Student: One phenylalanine on this target, a MarR family DNA-binding transcriptional regulator from Eubacteriales, is surrounded by side chains from the minibinder's first and second helices.

The target sequence is MKDKTREIMGEFLELIEVVANGKRKILDFGDDMVFYRGEIHMIKVIGDHSGIYISELARHFNITRAVVSKTIIKLERNGFVRKEEDPSDRKRVCLYLTERGKEAYEAHNTFHLVNDKNIYQFLEGLEDDDLDIVKAFMVKVNEMVKNHF

The starting binder is SNTRRRARILFQVLVLIKIQLLSELIFEALFNGKDVTDIKKKQEELNEYVDEYNEALKKGDDEALEELARKMLRAIRKIRKQL

Here is the predicted structure of the unmutated complex.
């Protein structure tokens, strides 16, 4: 994978995470494309980091522990996540996926594999100067999103 | 021509962002119990347009690129209406 392609893929995925996790209508693409902060994105991170602490999850999403806890309560109630107190540190709560949570995790990963391939193949079809333009665009878009939201 | 080409490239970046965000919405709908069978069929058709776009890009077929981008946007709108 070319260095520029890898950098652009990183910017693209960062933008999607910021939009999906944080703010409705951050980017208006000509319709009401509003992303709910992701119950599914928390499932993904818990699946990637089984046993993750609530505090670590809050840092990952750059949100408060209170916001994470609210979402985790919903996920636990709906049967996707289970909580377990850390026996070595009773103030910490470890998060795990249930079997239903693992199914959601794998289905979500399958959706993303197709999208990542599509972006990669588009970038591979571009000349070096065009990659520079796309990279500059994506960096600026991410700055706008972070600075205003 | 360079200006038109660059505008087309950045427009396609925006289309790809929309497609990825749409995929997140589809999965959230499924997660909340919506029957997404028809939506997923349309999503597969949308992904076929993306493949065709990337092949046309390699060939430099500018007319195909413009038509495929319009097809992608129409497909996105149809799926969005079902959500």
């Amino acid at each position: 994978m070319k260095d520029k392609t890898r950098e652009i893929m990183g910017e693209f995925l960062e933008l999607i995470e910021v939009v999906a996790n944080g703010k409705r209508k951050i980017l208006d693409f000509g319709d009401d494309m509003v992303f709910y902060r992701g119950e599914i994105h928390m499932i993904k991170v818990i699946g990637d980091h089984s046993g993750i602490y609530i505090s670590e999850l809050a840092r990952h999403f750059n949100i408060t522990r209170a916001v994470v806890s609210k979402t985790i309560i919903k996920l636990e109630r709906n049967g996707f996540v289970r909580k377990e107190e850390d026996p070595s540190d009773r103030k910490r709560v470890c998060l795990y996926l249930t079997e239903r949570g693992k199914e959601a995790y794998e289905a979500h990963n399958t959706f993303h594999l197709v999208n990542d391939k599509n972006i990669y193949q588009f970038l591979e079809g571009l000349e070096d100067d065009d990659l520079d333009i796309v990279k500059a665009f994506m960096v600026k878009v991410n700055e706008m999103v972070k600075n205003h939201f | 021509s360079n200006t038109r080409r660059r505008a087309r490239i950045l427009f396609q970046v925006l289309v790809l962002i929309k497609i990825q965000l749409l995929s997140e919405l589809i999965f959230e709908a499924l997660f909340n119990g919506k029957d997404v069978t028809d939506i997923k069929k349309k999503q597969e058709e949308l992904n076929e347009y993306v493949d065709e776009y990337n092949e046309a890009l390699k060939k430099g077929d500018d007319e195909a690129l413009e038509e495929l981008a319009r097809k992608m946007l129409r497909a996105i709108r149809k799926i969005r209406k079902q959500l």

How does the binder sit around that ring?

Tutor: All structures and outcomes here are computed predictions, not laboratory measurements. The ring is target F122. Binder helix 1 runs from target D130 and F137, past F122 and F12, to H41 and F80. Helix 2 lies along target F111, N118 and F122.

Student: The first step is binder R5→H, replacing a helix 1 arginine that forms a salt bridge with target D130. What happens?

Tutor: It is predicted to be tolerated, without a gain, so the starting design stays. Histidine hydrogen bonds to D130, which probably makes up for the salt bridge.

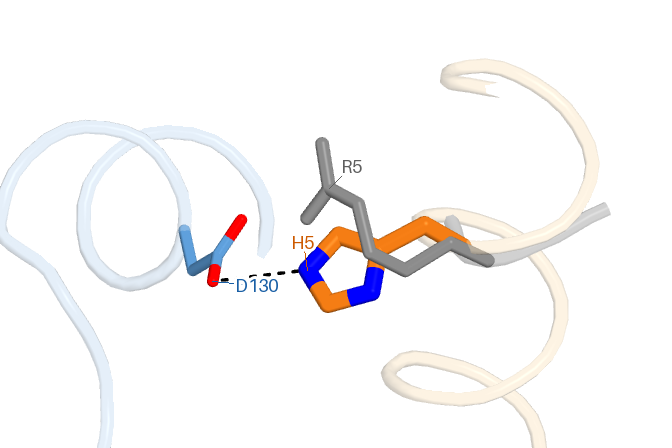
Binder R5→H beside target D130, with the old side chain gray, the new one orange and target residues blue. The close-ups each come from a single predicted structure, whose polar contacts are dashed; some don't hold up in repeat predictions, and the text doesn't count them.

Student: What about Q43→M, in helix 2, where the glutamine rests against target F111?

Tutor: The modelled interaction is about as strong, and the mutation is not kept. Methionine finds no lasting partner, suggesting that the glutamine's contact contributes little.

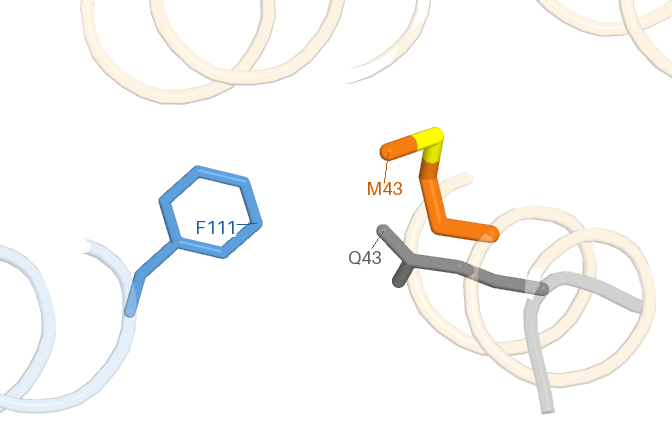
Binder Q43→M with target F111.

Student: R80→H changes a helix 3 residue with no consistent hold on the target. How does it fare?

Tutor: By the model, binding is about equally likely, so R80 stays. Histidine doesn't engage the target either, which may be why.

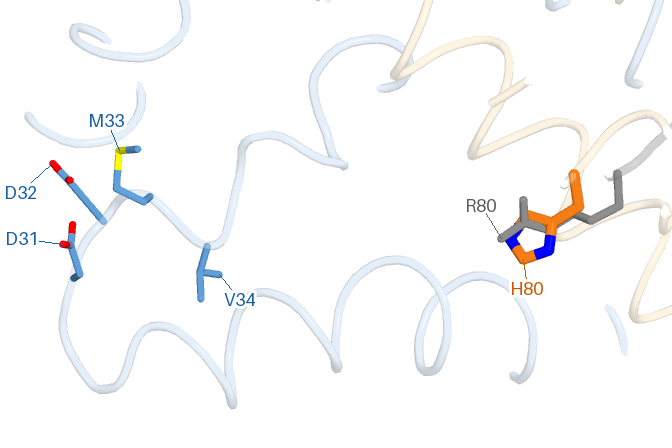
Binder R80→H with target D31, D32, M33 and V34.

Student: And D51→S? That helix 2 aspartate just grazes target N118 and Q121.

Tutor: The modelled interaction gets stronger, and this becomes the best design so far. Serine only brushes N118, so its own contacts don't explain the gain. Elsewhere, binder R6 gains a salt bridge to target D130, and binder V13 and L30 reach target M138 and F80 respectively, though binder S23 loses its hydrogen bond to target N115.

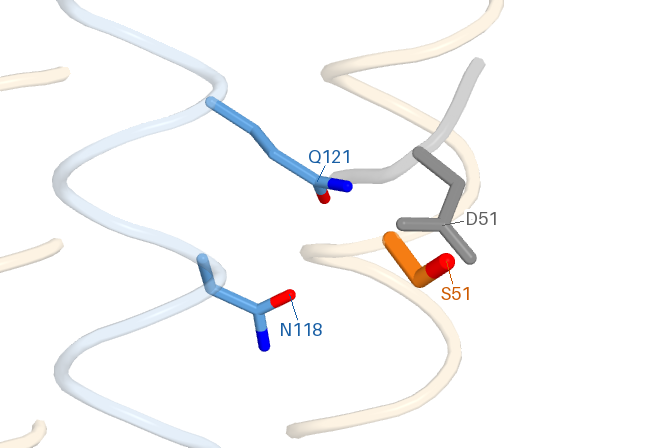
Binder D51→S with target N118 and Q121.

Student: With S51 carried forward, next come L10→V, S23→A and N54→G. In helix 1, L10 lies against target I133, V134 and F137, and S23 against F111. In helix 2, N54 hydrogen bonds to the target's N118 backbone and touches Q121 and F122.

Tutor: Together they are predicted to destabilize the complex and are dropped. Valine keeps only F137, alanine skims the surface, and glycine loses the asparagine's contacts. The smaller side chains probably leave gaps, but no single mutation can be blamed.

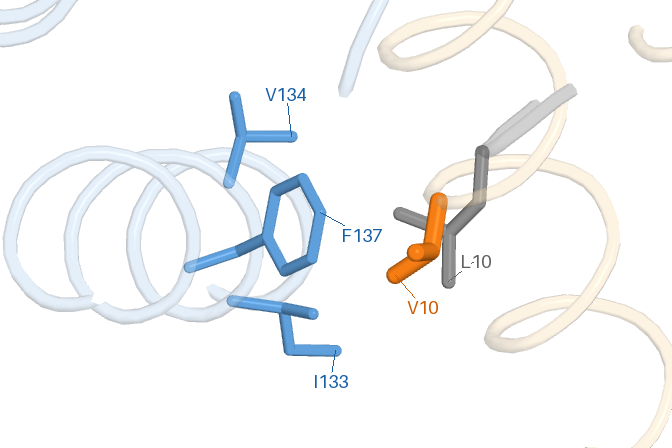
Binder L10→V with target I133, V134 and F137.

Student: What of R5→Y, R6→W and N54→F? Both arginines pair with target D130, R6 also touches target I133, and N54 holds the target's N118 backbone.

Tutor: This design is far less likely to bind, by the model, and is discarded. It cannot be placed reliably on the target, so its contacts are unknown. Trading charge pairs and a hydrogen bond for bulky rings is a plausible cause.

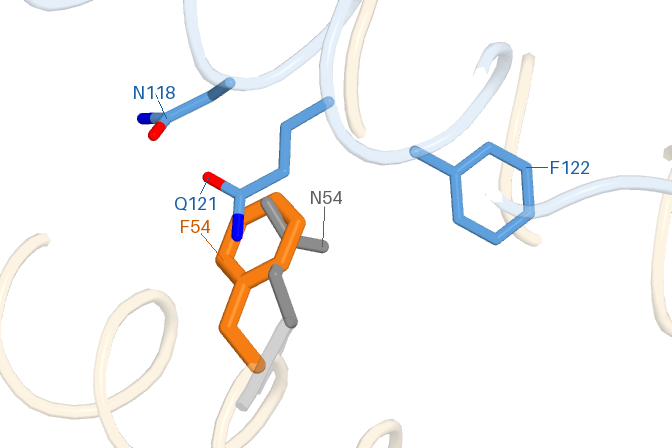
Binder N54→F with target N118, Q121 and F122.

Student: K58→A trims a helix 2 lysine that has no regular partner on the target. What follows?

Tutor: The modelled interaction gets weaker, so lysine stays. Alanine has no partner either, leaving no local explanation, although the distant hydrogen bond from binder E24 to target H41 disappears.

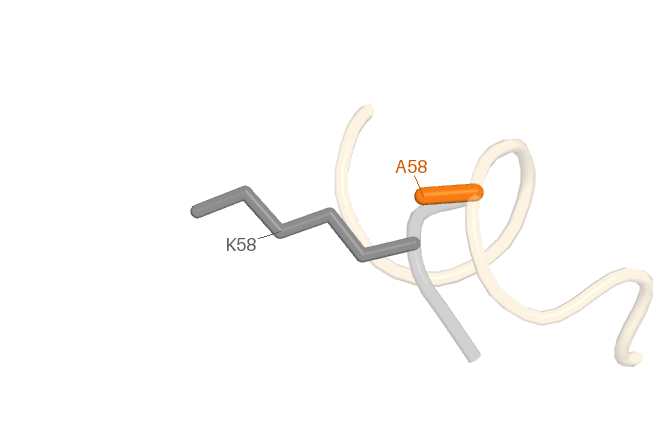
Binder K58→A, with the old binder overlaid on the new pose and no target residue near enough to draw.

Student: How about F27→R? This helix 1 ring sits against target I40, A107 and H108.

Tutor: That is predicted to be damaging and is not kept. Arginine leaves those residues and leans on target F111. A flexible, charged side chain probably suits this largely nonpolar patch less well.

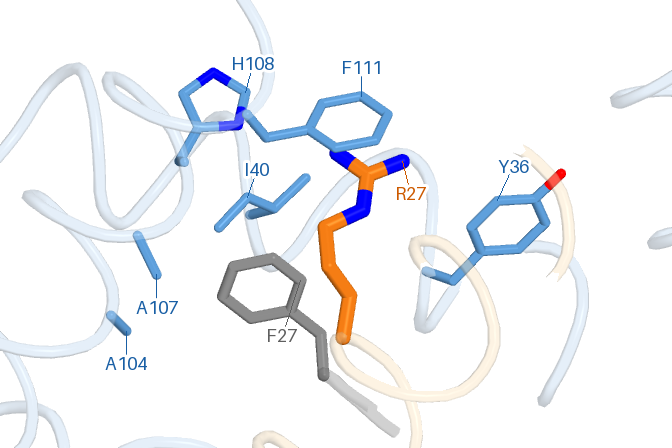
Binder F27→R with target Y36, I40, A104, A107, H108 and F111.

Student: V13→L enlarges a helix 1 residue nestled among target F122, V134, F137 and M138. What does the model say?

Tutor: It makes binding less likely, so valine remains. Leucine touches the same residues, but binder Y53 loses target F122 and binder L57 loses target G125. The extra bulk may nudge helix 2 away.

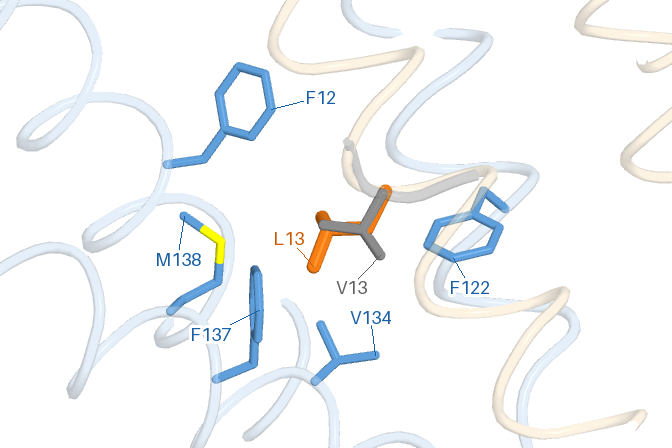
Binder V13→L with target F12, F122, V134, F137 and M138.

Student: And K40→F, where the helix 2 lysine only brushes target A107?

Tutor: Predicted stability is essentially unchanged, and K40 stays. The new ring meets target F111, but losses elsewhere, including binder F27's contact with target I40, may offset that.

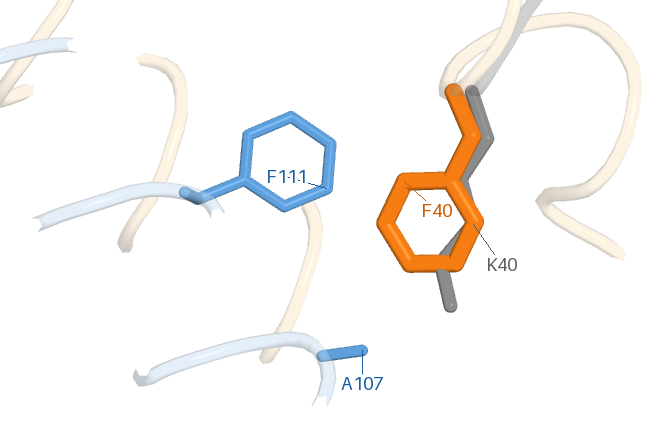
Binder K40→F with target A107 and F111.

Student: R6→A replaces the arginine that pairs with target D130 and lies against I133. What is the result?

Tutor: It is predicted to destabilize the complex, so R6 stays. Alanine still touches I133 but cannot form the salt bridge. That may be only part of the reason, since the bridge also vanishes with K40→F at no overall cost.

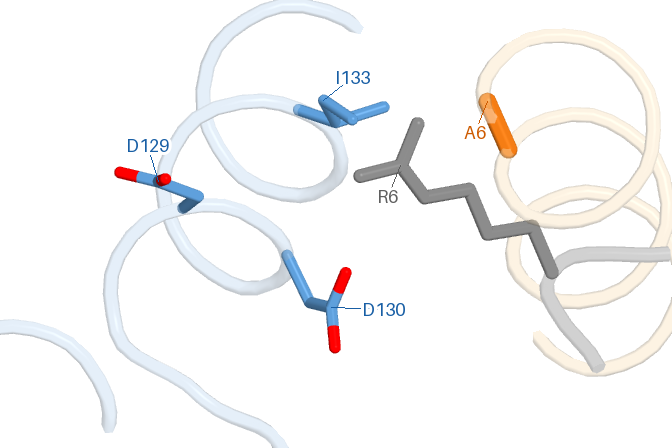
Binder R6→A with target D129, D130 and I133.

Student: Next are R5→K, L16→F and L57→V. R5 pairs with target D130, L16 in helix 1 touches target F12 and F122, and L57 in helix 2 touches target F122 and G125.

Tutor: The modelled interaction gets weaker, and none is kept. Lysine preserves the salt bridge and phenylalanine adds target N118 and I119, but valine loses contact, and binder V13 slips from target F122 and M138. Disturbed packing around F122 could be responsible, though the mutations' effects can't be separated.

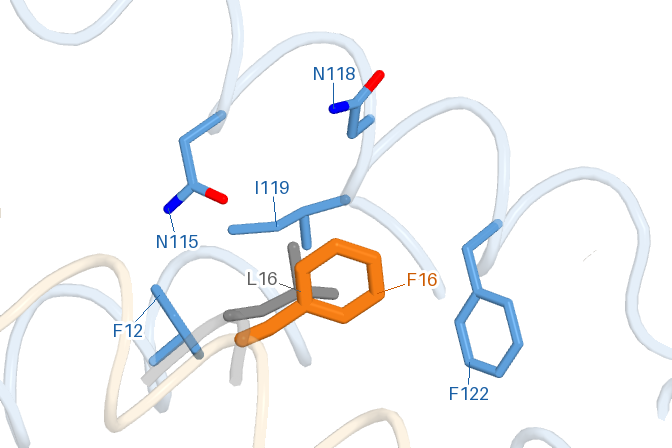
Binder L16→F with target F12, N115, N118, I119 and F122.

Student: What does N54→V do alone? The asparagine bonds to the target's N118 backbone and touches Q121 and F122.

Tutor: It is predicted to be damaging, so N54 stays. Valine retains only F122, and its side chain cannot hydrogen bond. Neither glycine nor phenylalanine offers such a side-chain bond, so the earlier steps also fit the inference that it matters.

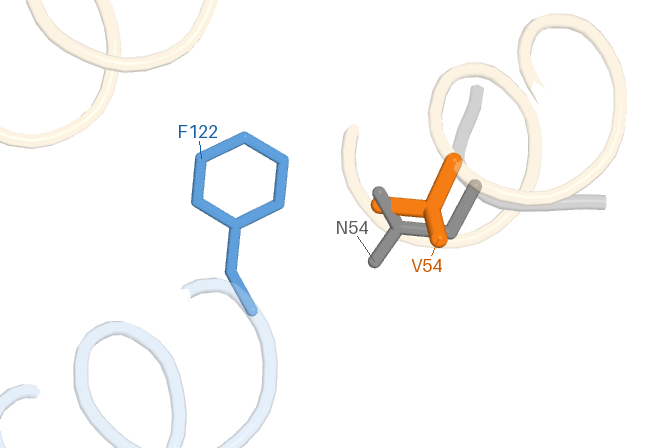
Binder N54→V with target F122, the old binder overlaid on the new pose.

Student: F27→Y adds a hydroxyl to the ring beside target I40, A107 and H108. How does that go?

Tutor: Binding becomes less likely, by the model, and F27 remains. Tyrosine keeps those neighbors and adds target F111, but binder L30 loses target F80 and binder F31 loses target L75. As with arginine, a polar group may be hard to accommodate here.

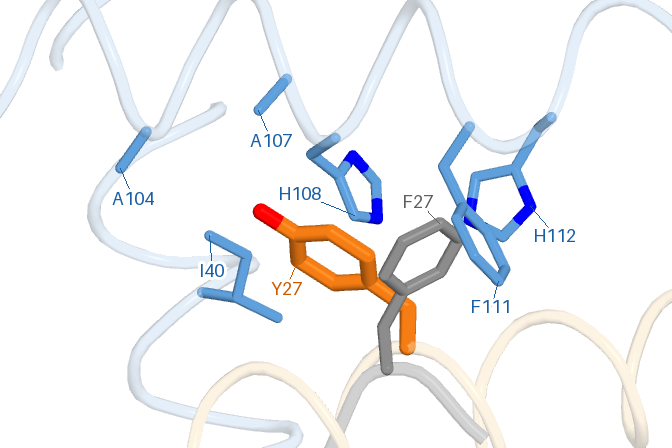
Binder F27→Y with target I40, A107, H108 and F111, the old binder overlaid on the new pose.

Student: Consider L14→F, Q20→S and E24→Q, all in helix 1. L14 touches target F137, Q20 touches target I16, and E24 hydrogen bonds to target H41.

Tutor: The combination is predicted to destabilize the complex and is set aside. Serine touches target F12 and I16, and glutamine bonds to target H41 and H112. However, phenylalanine loses F137, and binder V13 loses target F122 and M138. Those nonpolar losses may outweigh the gains, with each mutation's share unknown.

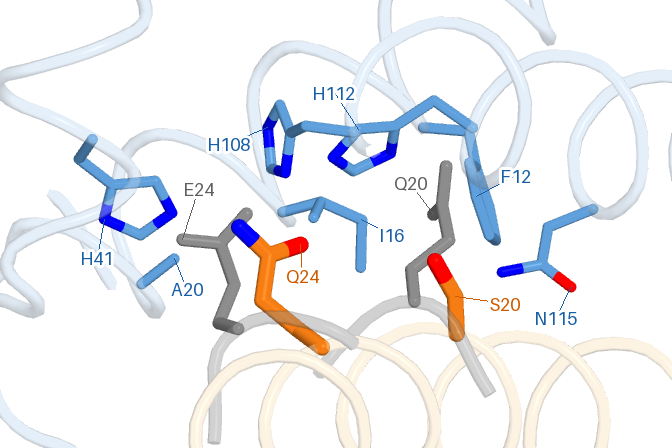
Binder Q20→S and E24→Q with target F12, I16, H41, H108 and H112.

Student: What about F31→L, Q43→L and V50→A? F31 in helix 1 touches target E39, I40, I43, L75, F80 and A104, and its backbone bonds to N78. In helix 2, Q43 touches target F111 and V50 touches target N118.

Tutor: Together they are predicted to stabilize the complex, giving a new best design so far. L31 keeps the ring's partners except A104, L43 rests on F111, and A50 just grazes N118. Binder E24 gains hydrogen bonds to target H108 and H112. The leucines may fit their mostly nonpolar surroundings better, but the credit belongs to the set.

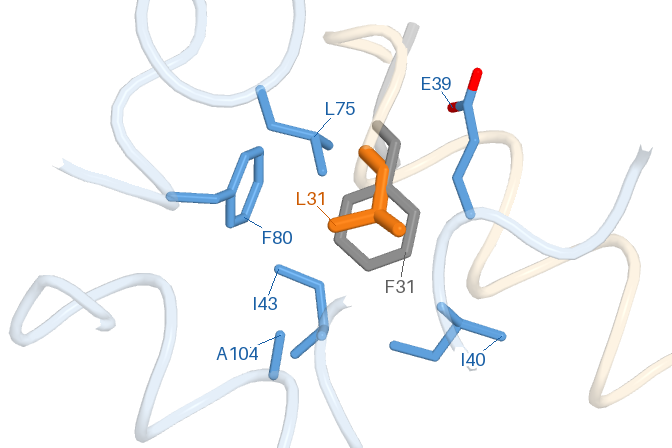
Binder F31→L with target E39, I40, I43, L75, F80 and A104.

Student: Which design is best overall?

Tutor: That one, carrying D51→S, F31→L, Q43→L and V50→A. By the model it is far more likely to bind than the start, and its interface is predicted with confidence.

Its sequence is SNTRRRARILFQVLVLIKIQLLSELIFEALLNGKDVTDIKKKLEELNEYASEYNEALKKGDDEALEELARKMLRAIRKIRKQL

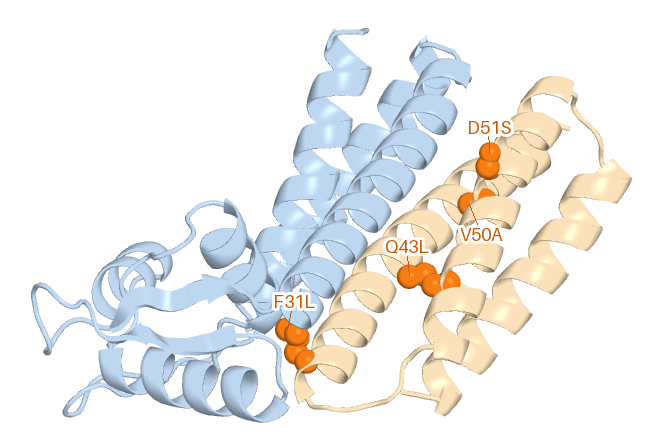
The final complex, with the target pale blue, the binder pale orange and side chains that differ from the start as orange spheres.

Student: So what does this target want from a binder?

Tutor: The predictions favor a closely fitted nonpolar face on helix 1. Binder L10, V13, L14, L16 and I17 cover the patch around target F12, F122 and F137, with valine preferred over leucine at 13. Further along, they favor phenylalanine at binder position 27 and, as a set, leucines at 31 and 43 with alanine at 50.

Among polar binder residues, they favor arginine at 6 near target D130, serine over aspartate at 51, and asparagine at 54 for the target's N118 backbone. Binder E24 bonds to the target's histidines, and position 5 accepts arginine or histidine as a partner for D130.

The predictions argue against arginine or tyrosine at 27, losing the hydrogen bond at 54, and especially aromatic rings at 5, 6 and 54 together. Extra contacts alone do not ensure a stronger modelled interaction, because a larger side chain may cost its neighbors theirs.